User: The target is [ribosomal protein bS18]-alanine N-acetyltransferase from Actinomycetaceae.

Target sequence: MGEGDAAIMETLERDIFAEDPWTSTMIEQELRAPGRLYLLAQAGGSEKSAAEPVGYGGVRIGPDADIMTIGVTRAWRGRGIGRELLNRLMEGAWSAGAERIFLEVRSSNVAAQRLYENAGFDAMGRVPRYFHHPLEDAITMRALAANRDFRHI

Starting minibinder: MDYEELFEFAEKVYEDFPTEEELIEYLKEEFPELYEEDPEFFNHVIRIFFSYFKNGGKPFRVEI

Predicted starting complex, target first:
Amino acid sequence: MGEGDAAIMETLERDIFAEDPWTSTMIEQELRAPGRLYLLAQAGGSEKSAAEPVGYGGVRIGPDADIMTIGVTRAWRGRGIGRELLNRLMEGAWSAGAERIFLEVRSSNVAAQRLYENAGFDAMGRVPRYFHHPLEDAITMRALAANRDFRHI
Amino acid sequence: MDYEELFEFAEKVYEDFPTEEELIEYLKEEFPELYEEDPEFFNHVIRIFFSYFKNGGKPFRVEI
């Protein structure tokens, strides 16, 4: 994603994270920062009609990579778009040399934790009071590059 | 000592450190038992706290 994508992210941010959106300044800083991979999800397009932005996500690249954000608009949730974004962010991190990928998830959100387990994440520990609106502990989950072996049994 | 105490201490001092790596090295000396229990988790938690403090208290988030 480039500079013109800041306006798209700002619009998506207000839909997806309405209670506590990143500011325009934060979005611009993230799109300029080195060591970031941001992806835009689009849907509803055809050969004659432009697809619309429906979600985005970002990962901080490094040996210890961090999923910083993933979001899908309310109109398009529940269709596998978030899972596809996650998979592509993970592939981008692995391809860039990540040894580990981390994320934080609300301790009460068991369904999301299971989705991340299916993507290769395991729970590591609890981070007190990390989330707000409402206040809640996070579970830190980690995926390891060494465990991404292909299936052969 | 626990991760709530780590957060509170880090919040008071983070501005003195230009990088998360420098903050990590400093906090190892202040919270050695947390570090020794799980060095990888310790380093990760400080990295996300550093980002949190620098970004006006905005956690990493997922809505899918």
């Amino acid at each position: 994603m480039g500079e013109g994508d800041a306006a798209i992210m700002e619009t998506l941010e207000r839909d997806i994270f309405a209670e506590d959106p990143w500011t325009s300044t934060m979005i611009e800083q993230e799109l300029r920062a080195p060591g970031r991979l941001y992806l835009l999800a689009q849907a509803g397009g055809s050969e004659k009609s432009a697809a619309e932005p429906v979600g985005y996500g970002g990962v901080r690249i490094g040996p210890d990579a961090d999923i910083m954000t993933i979001g899908v608009t309310r109109a398009w949730r529940g269709r596998g778009i978030g899972r596809e974004l996650l998979n592509r962010l993970m592939e981008g991190a692995w391809s860039a040399g990540a040894e580990r990928i981390f994320l934080e998830v609300r301790s009460s959100n068991v369904a999301a934790q299971r989705l991340y387990e299916n993507a290769g994440f395991d729970a590591m520990g609890r981070v007190p009071r990390y989330f707000h609106h409402p206040l809640e502990d996070a579970i830190t989950m980690r995926a390891l590059a060494a465990n991404r072996d292909f299936r052969h049994i | 000592m626990d991760y709530e105490e780590l957060f509170e201490f880090a919040e008071k001092v983070y501005e003195d450190f230009p990088t998360e790596e420098e903050l990590i090295e400093y906090l190892k000396e202040e919270f050695p038992e947390l570090y020794e229990e799980d060095p990888e988790f310790f380093n990760h938690v400080i990295r996300i706290f550093f980002s949190y403090f620098k970004n006006g208290g905005k956690p990493f988030r997922v809505e899918i």

Model: All the structures and outcomes discussed here are predicted by computation, not measured in a laboratory.

User: What happens with E40D/Y52Q in the binder?

Model: This design ranks worse than the start. Binder E40 forms salt bridges with target R100 and R142 and rests against F102 and M124. The shorter aspartate keeps only the R142 bridge, suggesting that reach matters. Binder Q52 also gives up the tyrosine's hydrogen bond and packing with target H132, touching Y130 instead. Either substitution could be responsible.

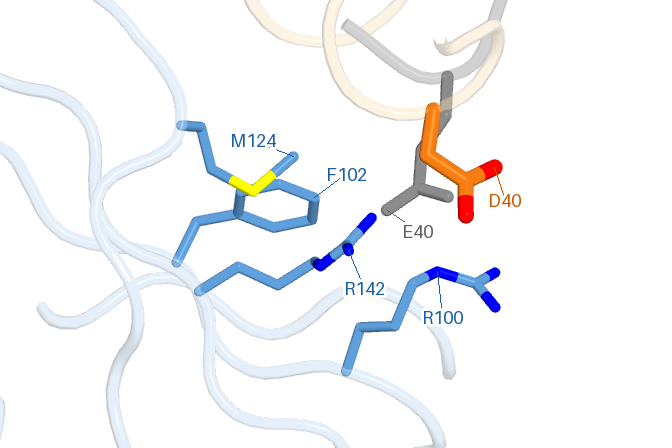
E40D beside target R100, F102, M124 and R142, with the old side chain gray, the new one orange and target residues blue. Only one of the repeated predictions is pictured each time, with dashes for its possible hydrogen bonds; the text follows the consensus of the predictions, so the two can differ.

User: And V45L/R61Y?

Model: It ranks far worse, and no reliable pose emerges. Binder V45 only grazes target V127, but R61 pairs with E13, lies against F17 and W22, and hydrogen-bonds to Y56 and T69. Losing that long, positive side chain is the likelier cause, though the pair leaves this unproven.

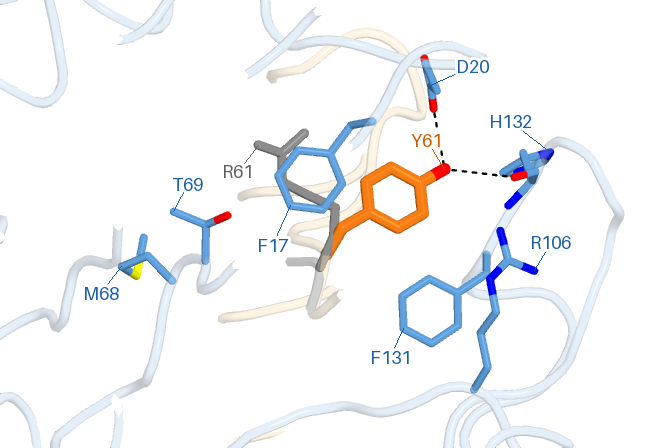
R61Y with target F17, D20, M68, T69, R106, F131 and H132.

User: What about F7Y alone?

Model: The predicted binding is weaker. Binder F7 has no lasting target contact, and the tyrosine just brushes target R129. Elsewhere, binder S51 loses its hydrogen bond to target R60, but nothing clearly links that to the added hydroxyl.

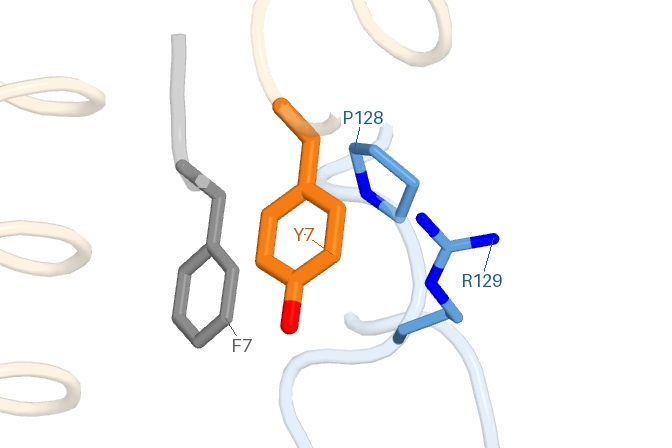
F7Y near target P128 and R129.

User: How does R47D/R61I fare?

Model: Far worse than the start, with no dependable placement of the binder. R47 normally forms salt bridges with target D64 and D66, which would probably repel an aspartate. Isoleucine at binder position 61 cannot replace the arginine's charge pairing with target E13. Both losses are plausible causes.

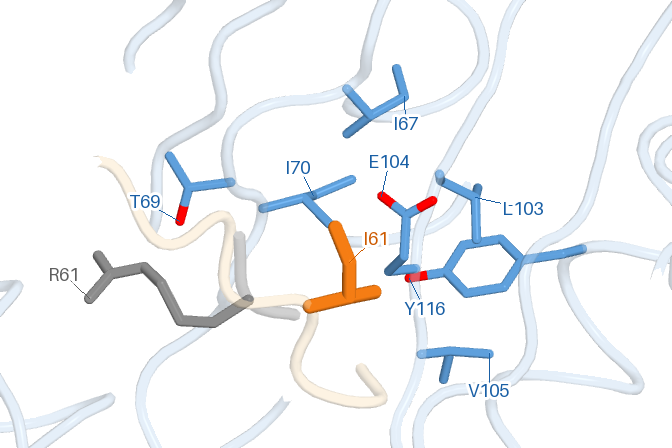
R61I with target I67, T69, I70, L103, E104, V105 and Y116.

User: What does E4R/I64V do?

Model: It is predicted to bind more weakly. Binder I64 nestles among target I70, G82, L115 and Y116, whereas the smaller valine only skims R77 and A112. Binder R4 also sits more loosely on target P128 than the glutamate does. An underfilled hydrophobic site may contribute, but the effects aren't separable.

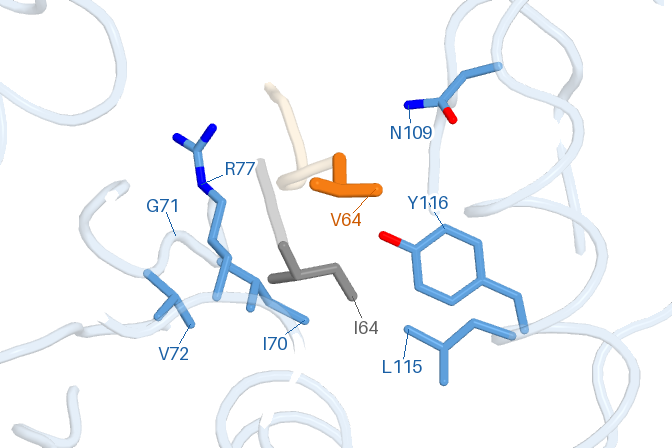
I64V with target I70, V72, R77, L115 and Y116.

User: And E40K?

Model: The ranking is worse. Lysine loses the binder's salt bridges to target R100 and R142, along with the surrounding packing, and puts a positive charge near R100. As this substitution comes alone, it supports the inference that the patch prefers an acidic partner.

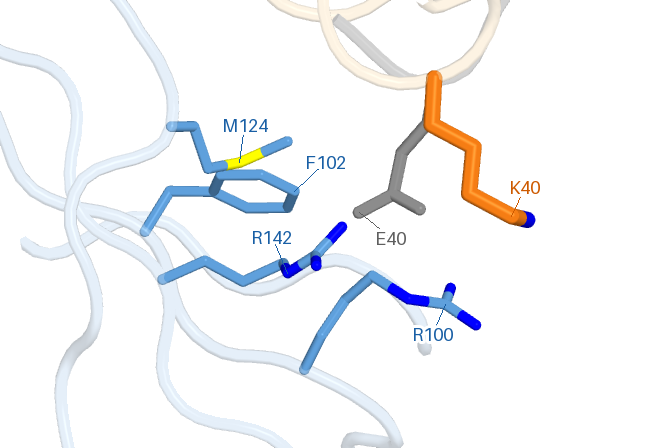
E40K facing target R100, F102, M124 and R142.

User: What about E40A/F41Q?

Model: That design ranks far worse. Binder A40 touches target R100 but cannot form salt bridges. Binder F41 spreads over target M124, G125, V127 and T140, while glutamine keeps only the M124 packing and hydrogen-bonds to T140. A new bridge from binder D38 to target R142 apparently cannot offset these losses.

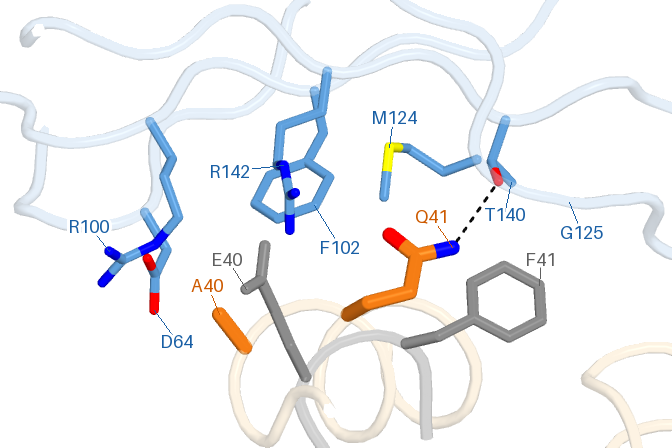
F41Q and E40A with target R100, F102, M124, G125, T140 and R142.

User: How about F41S/P59M?

Model: Predicted binding is much weaker. Binder M59 keeps the proline's contacts with target Y130 and F131 and adds D20, H132 and a backbone hydrogen bond to W22. However, S41 hardly reaches the target, and neighboring binder E40 loses its bridge to target R100. Removing the aromatic ring probably hurts, though losing proline's rigidity could too.

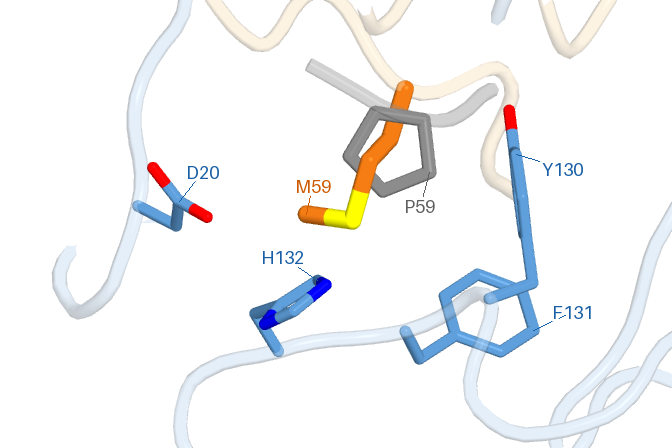
P59M with target D20, Y130, F131 and H132.

User: What happens with I48W?

Model: It ranks far worse. Binder I48 fits against target E104, V127 and Y130. Tryptophan gains a hydrogen bond to Y130 but loses the other partners, and binder E40 and H44 slip off target F102 and T140, respectively. The large ring seems to keep this helix from seating properly.

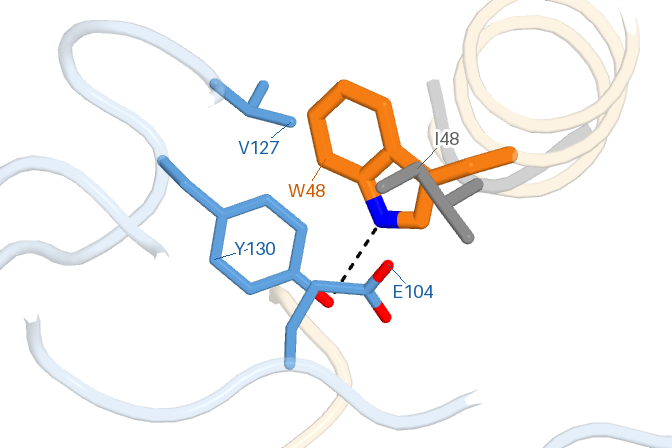
I48W with target E104, V127 and Y130.

User: And E63D?

Model: This design is predicted to bind more tightly and becomes the running best. The shorter side chain actually loses packing on target I16 and F17, and the backbone keeps its hydrogen bond to I70 but not V72. The gains lie elsewhere: binder R47 hydrogen-bonds to the backbone of target D64, binder R61's backbone bonds to target T69, and binder V62 meets target I67. Aspartate may let the tail settle more comfortably.

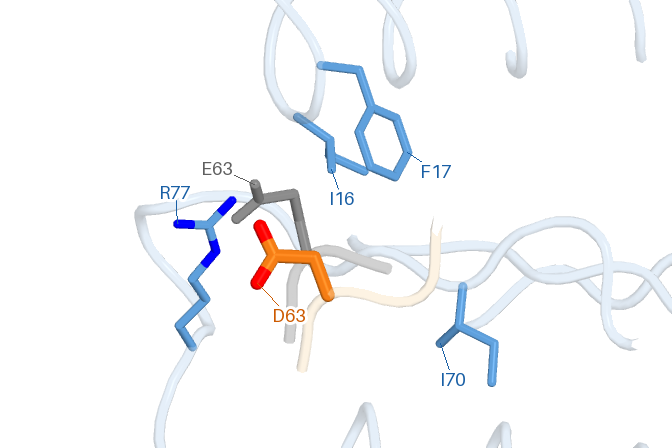
E63D with target I16, F17, I70 and R77.

User: With E63D carried forward, what does D38I do?

Model: It ranks far worse than the running best. Both side chains only graze target M124, while distant binder V62 gains contact with target V105 and loses a backbone hydrogen bond to Y116. These shifts don't explain so large a drop. Aspartate might help shape the binder's own loop.

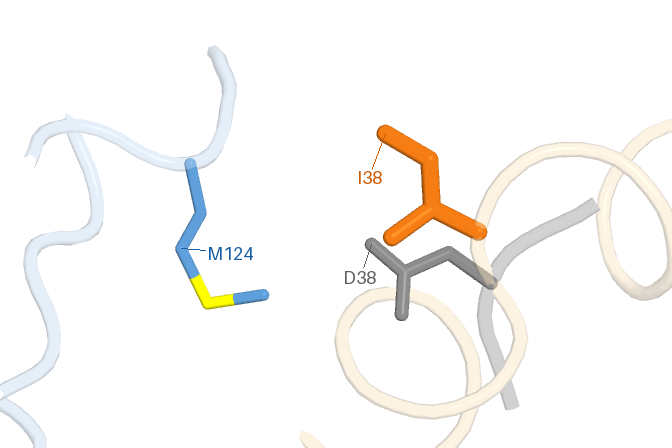
D38I near target M124.

User: What about F60P?

Model: Binding is predicted to be much weaker. Proline keeps the contact with target M68 and the backbone hydrogen bond to Y130, but loses D66. Binder P59 and Y52 also lose their packing on target F131 and H132, respectively. A smaller ring and a second consecutive proline may restrict how the tail fits.

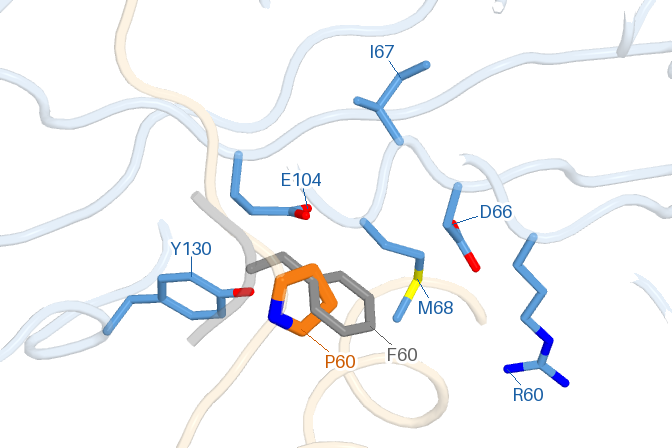
F60P with target R60, D66, I67, M68, E104 and Y130.

User: How does D2T/S51F do?

Model: It ranks better, so both substitutions join E63D in the running best. Binder S51 by now only brushes target R60, whereas phenylalanine reaches W22, M26 and M68. Aromatic and methionine side chains make good partners for a nonpolar ring. Binder position 2 has no stable target contact either way, so S51F is the likelier source of the gain.

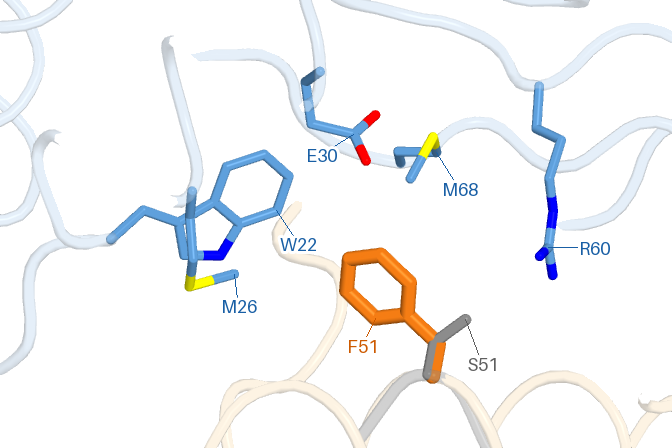
S51F with target W22, M26, E30, R60 and M68.

User: What does F7Y do in this background?

Model: It ranks about the same, and the running best stays. The tyrosine lightly touches target P128 and R129, and binder F51 picks up contact with target E30. The earlier penalty doesn't recur, but neither background shows a benefit from the hydroxyl.

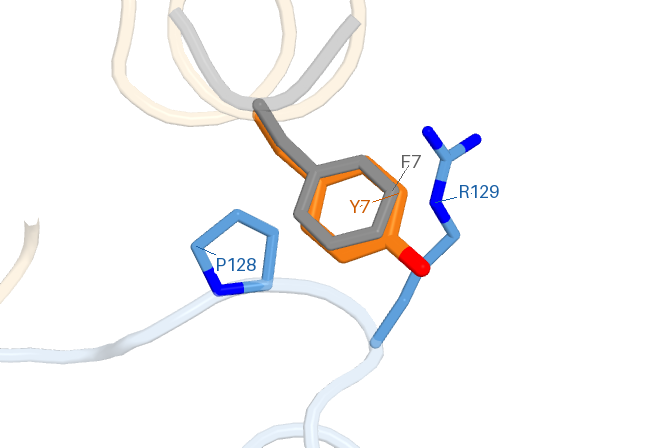
F7Y beside target P128 and R129.

User: And E4Q/F51L?

Model: The design ranks far worse. Binder Q4 keeps target P128 and adds R129, but L51 leaves W22, M26 and M68 and rests against R60. Binder R47, F60 and V62 lose contacts as well. Being hydrophobic seems insufficient at position 51, where the ring's reach and shape probably matter, although E4Q may share the cost.

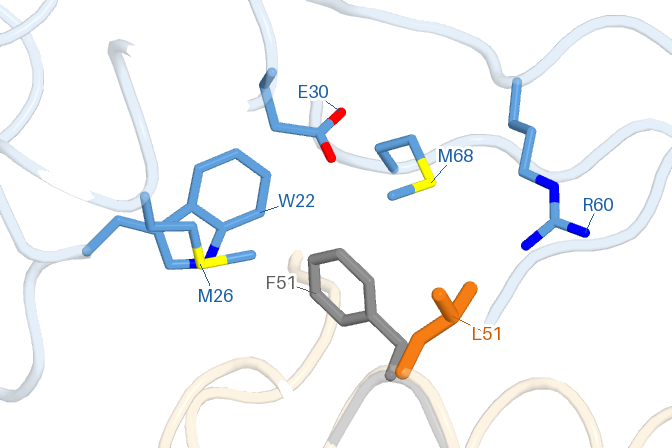
F51L with target W22, M26, E30, R60 and M68.

User: What about F60P now that the binder has F51?

Model: It is again predicted to bind more weakly, though the drop is less severe. As before, proline keeps target M68 and Y130 but loses D66. This time binder Y3, I48 and K58 also lose packing on target P128, V127 and W22, respectively. Phenylalanine is preferred in both backgrounds.

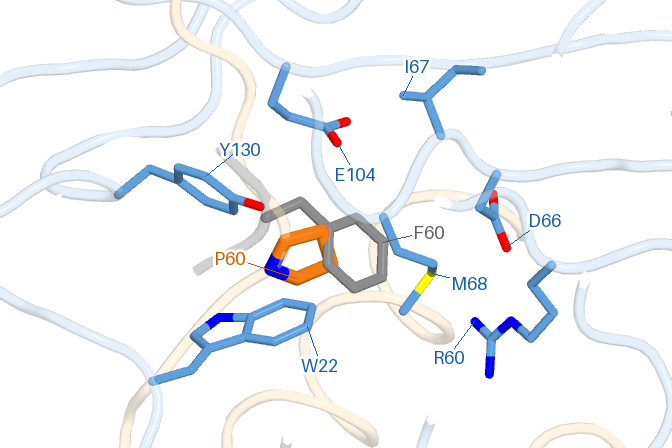
F60P with target W22, R60, D66, M68, E104 and Y130.

User: How does E4Q/H44N compare?

Model: It ranks worse. Binder N44 keeps the histidine's contact with target F102 and hydrogen bond to E104, but trades packing on T140 for a hydrogen bond. Binder Q4 only skims target P128 and R129, and binder R47 loses its bond to target D64's backbone. Histidine's ring may fill the space better, but the pair leaves that open.

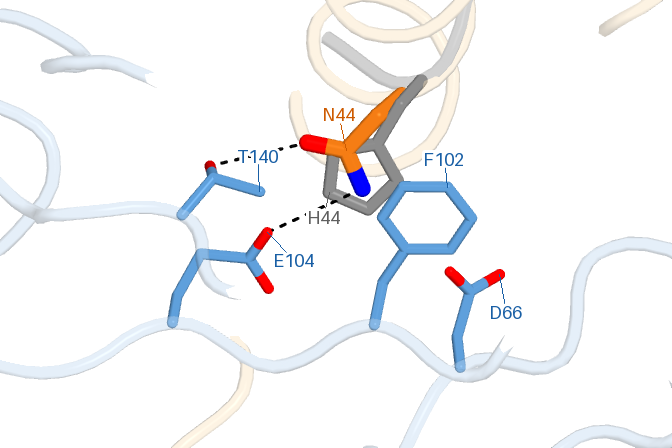
H44N with target D66, F102, E104 and T140.

User: What about R47N/I64Y?

Model: Predicted binding is far weaker. Binder N47 hydrogen-bonds to target R60, avoiding the arginine's like-charge encounter there, but gives up D64 and D66. Binder Y64 keeps the isoleucine's partners and adds target V72, while binder E20 loses its salt bridge to target R60. The lost charge pairing may dominate, or tyrosine may crowd the tail.

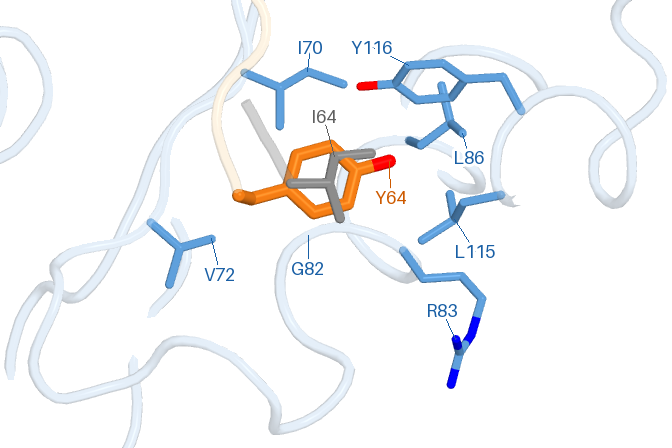
I64Y with target I70, V72, G82, L115 and Y116.

User: And F9A/V62A?

Model: This design ranks better and becomes the running best. Binder position 9 has no persistent target contact before or after. Binder A62 leaves target I67 and I70, keeps Y116, and gains packing on L103 and a backbone hydrogen bond with E104. Binder D63 moves from target I70 to V105 and R106. The smaller side chain seems to let the tail lie along another target strand, though F9A could contribute through the binder's fold.

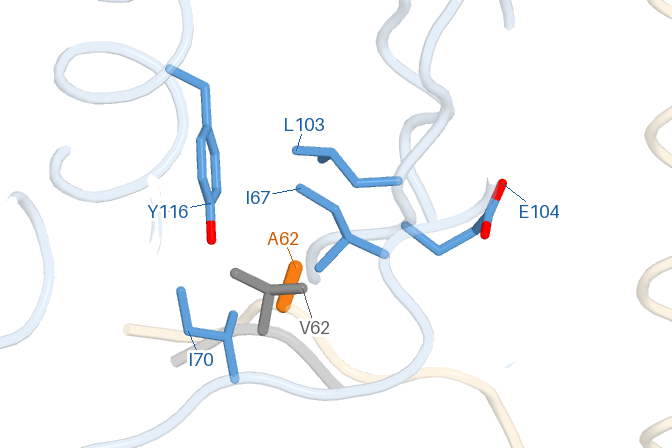
V62A with target I67, I70, L103, E104 and Y116.

User: Which design is best overall?

Model: That last one, carrying D2T/F9A/S51F/V62A/E63D. It ranks far better than the start, and its predicted interface is confident.

Final sequence: MTYEELFEAAEKVYEDFPTEEELIEYLKEEFPELYEEDPEFFNHVIRIFFFYFKNGGKPFRADI

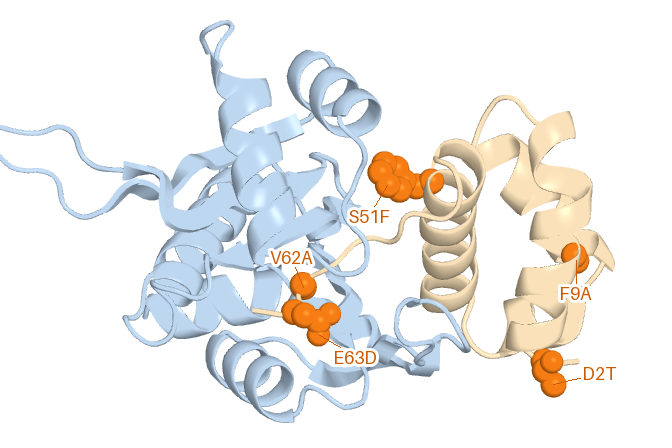
The whole final complex, with the target pale blue, the binder pale orange and side chains that differ from the start as orange spheres.

User: What does this target want from a binder?

Model: The predictions favor an interface carried mainly by the binder's fourth helix and tail. On the helix, they favor glutamate at 40 for target R100 and R142, and a compact hydrophobic residue at 48 against target V127 and Y130. Substitutions made in pairs also point to phenylalanine at 41 for target M124 and V127, histidine at 44 for E104, arginine at 47 for D66, and phenylalanine at 51 for W22, M26 and M68.

In the tail, they favor phenylalanine at 60 against target D66 and M68, and aspartate at 63. Again from paired substitutions, they suggest arginine at 61 for target E13, a small residue at 62 whose backbone can reach E104, and isoleucine at 64 beside I70 and Y116.

They disfavor lysine at binder position 40, tryptophan at 48, proline at 60 and isoleucine at 38, despite how little that last position touches the target. Designs that remove the charge at 47 or 61, or the ring at 41 or 51, also rank far worse, even when they gain contacts elsewhere.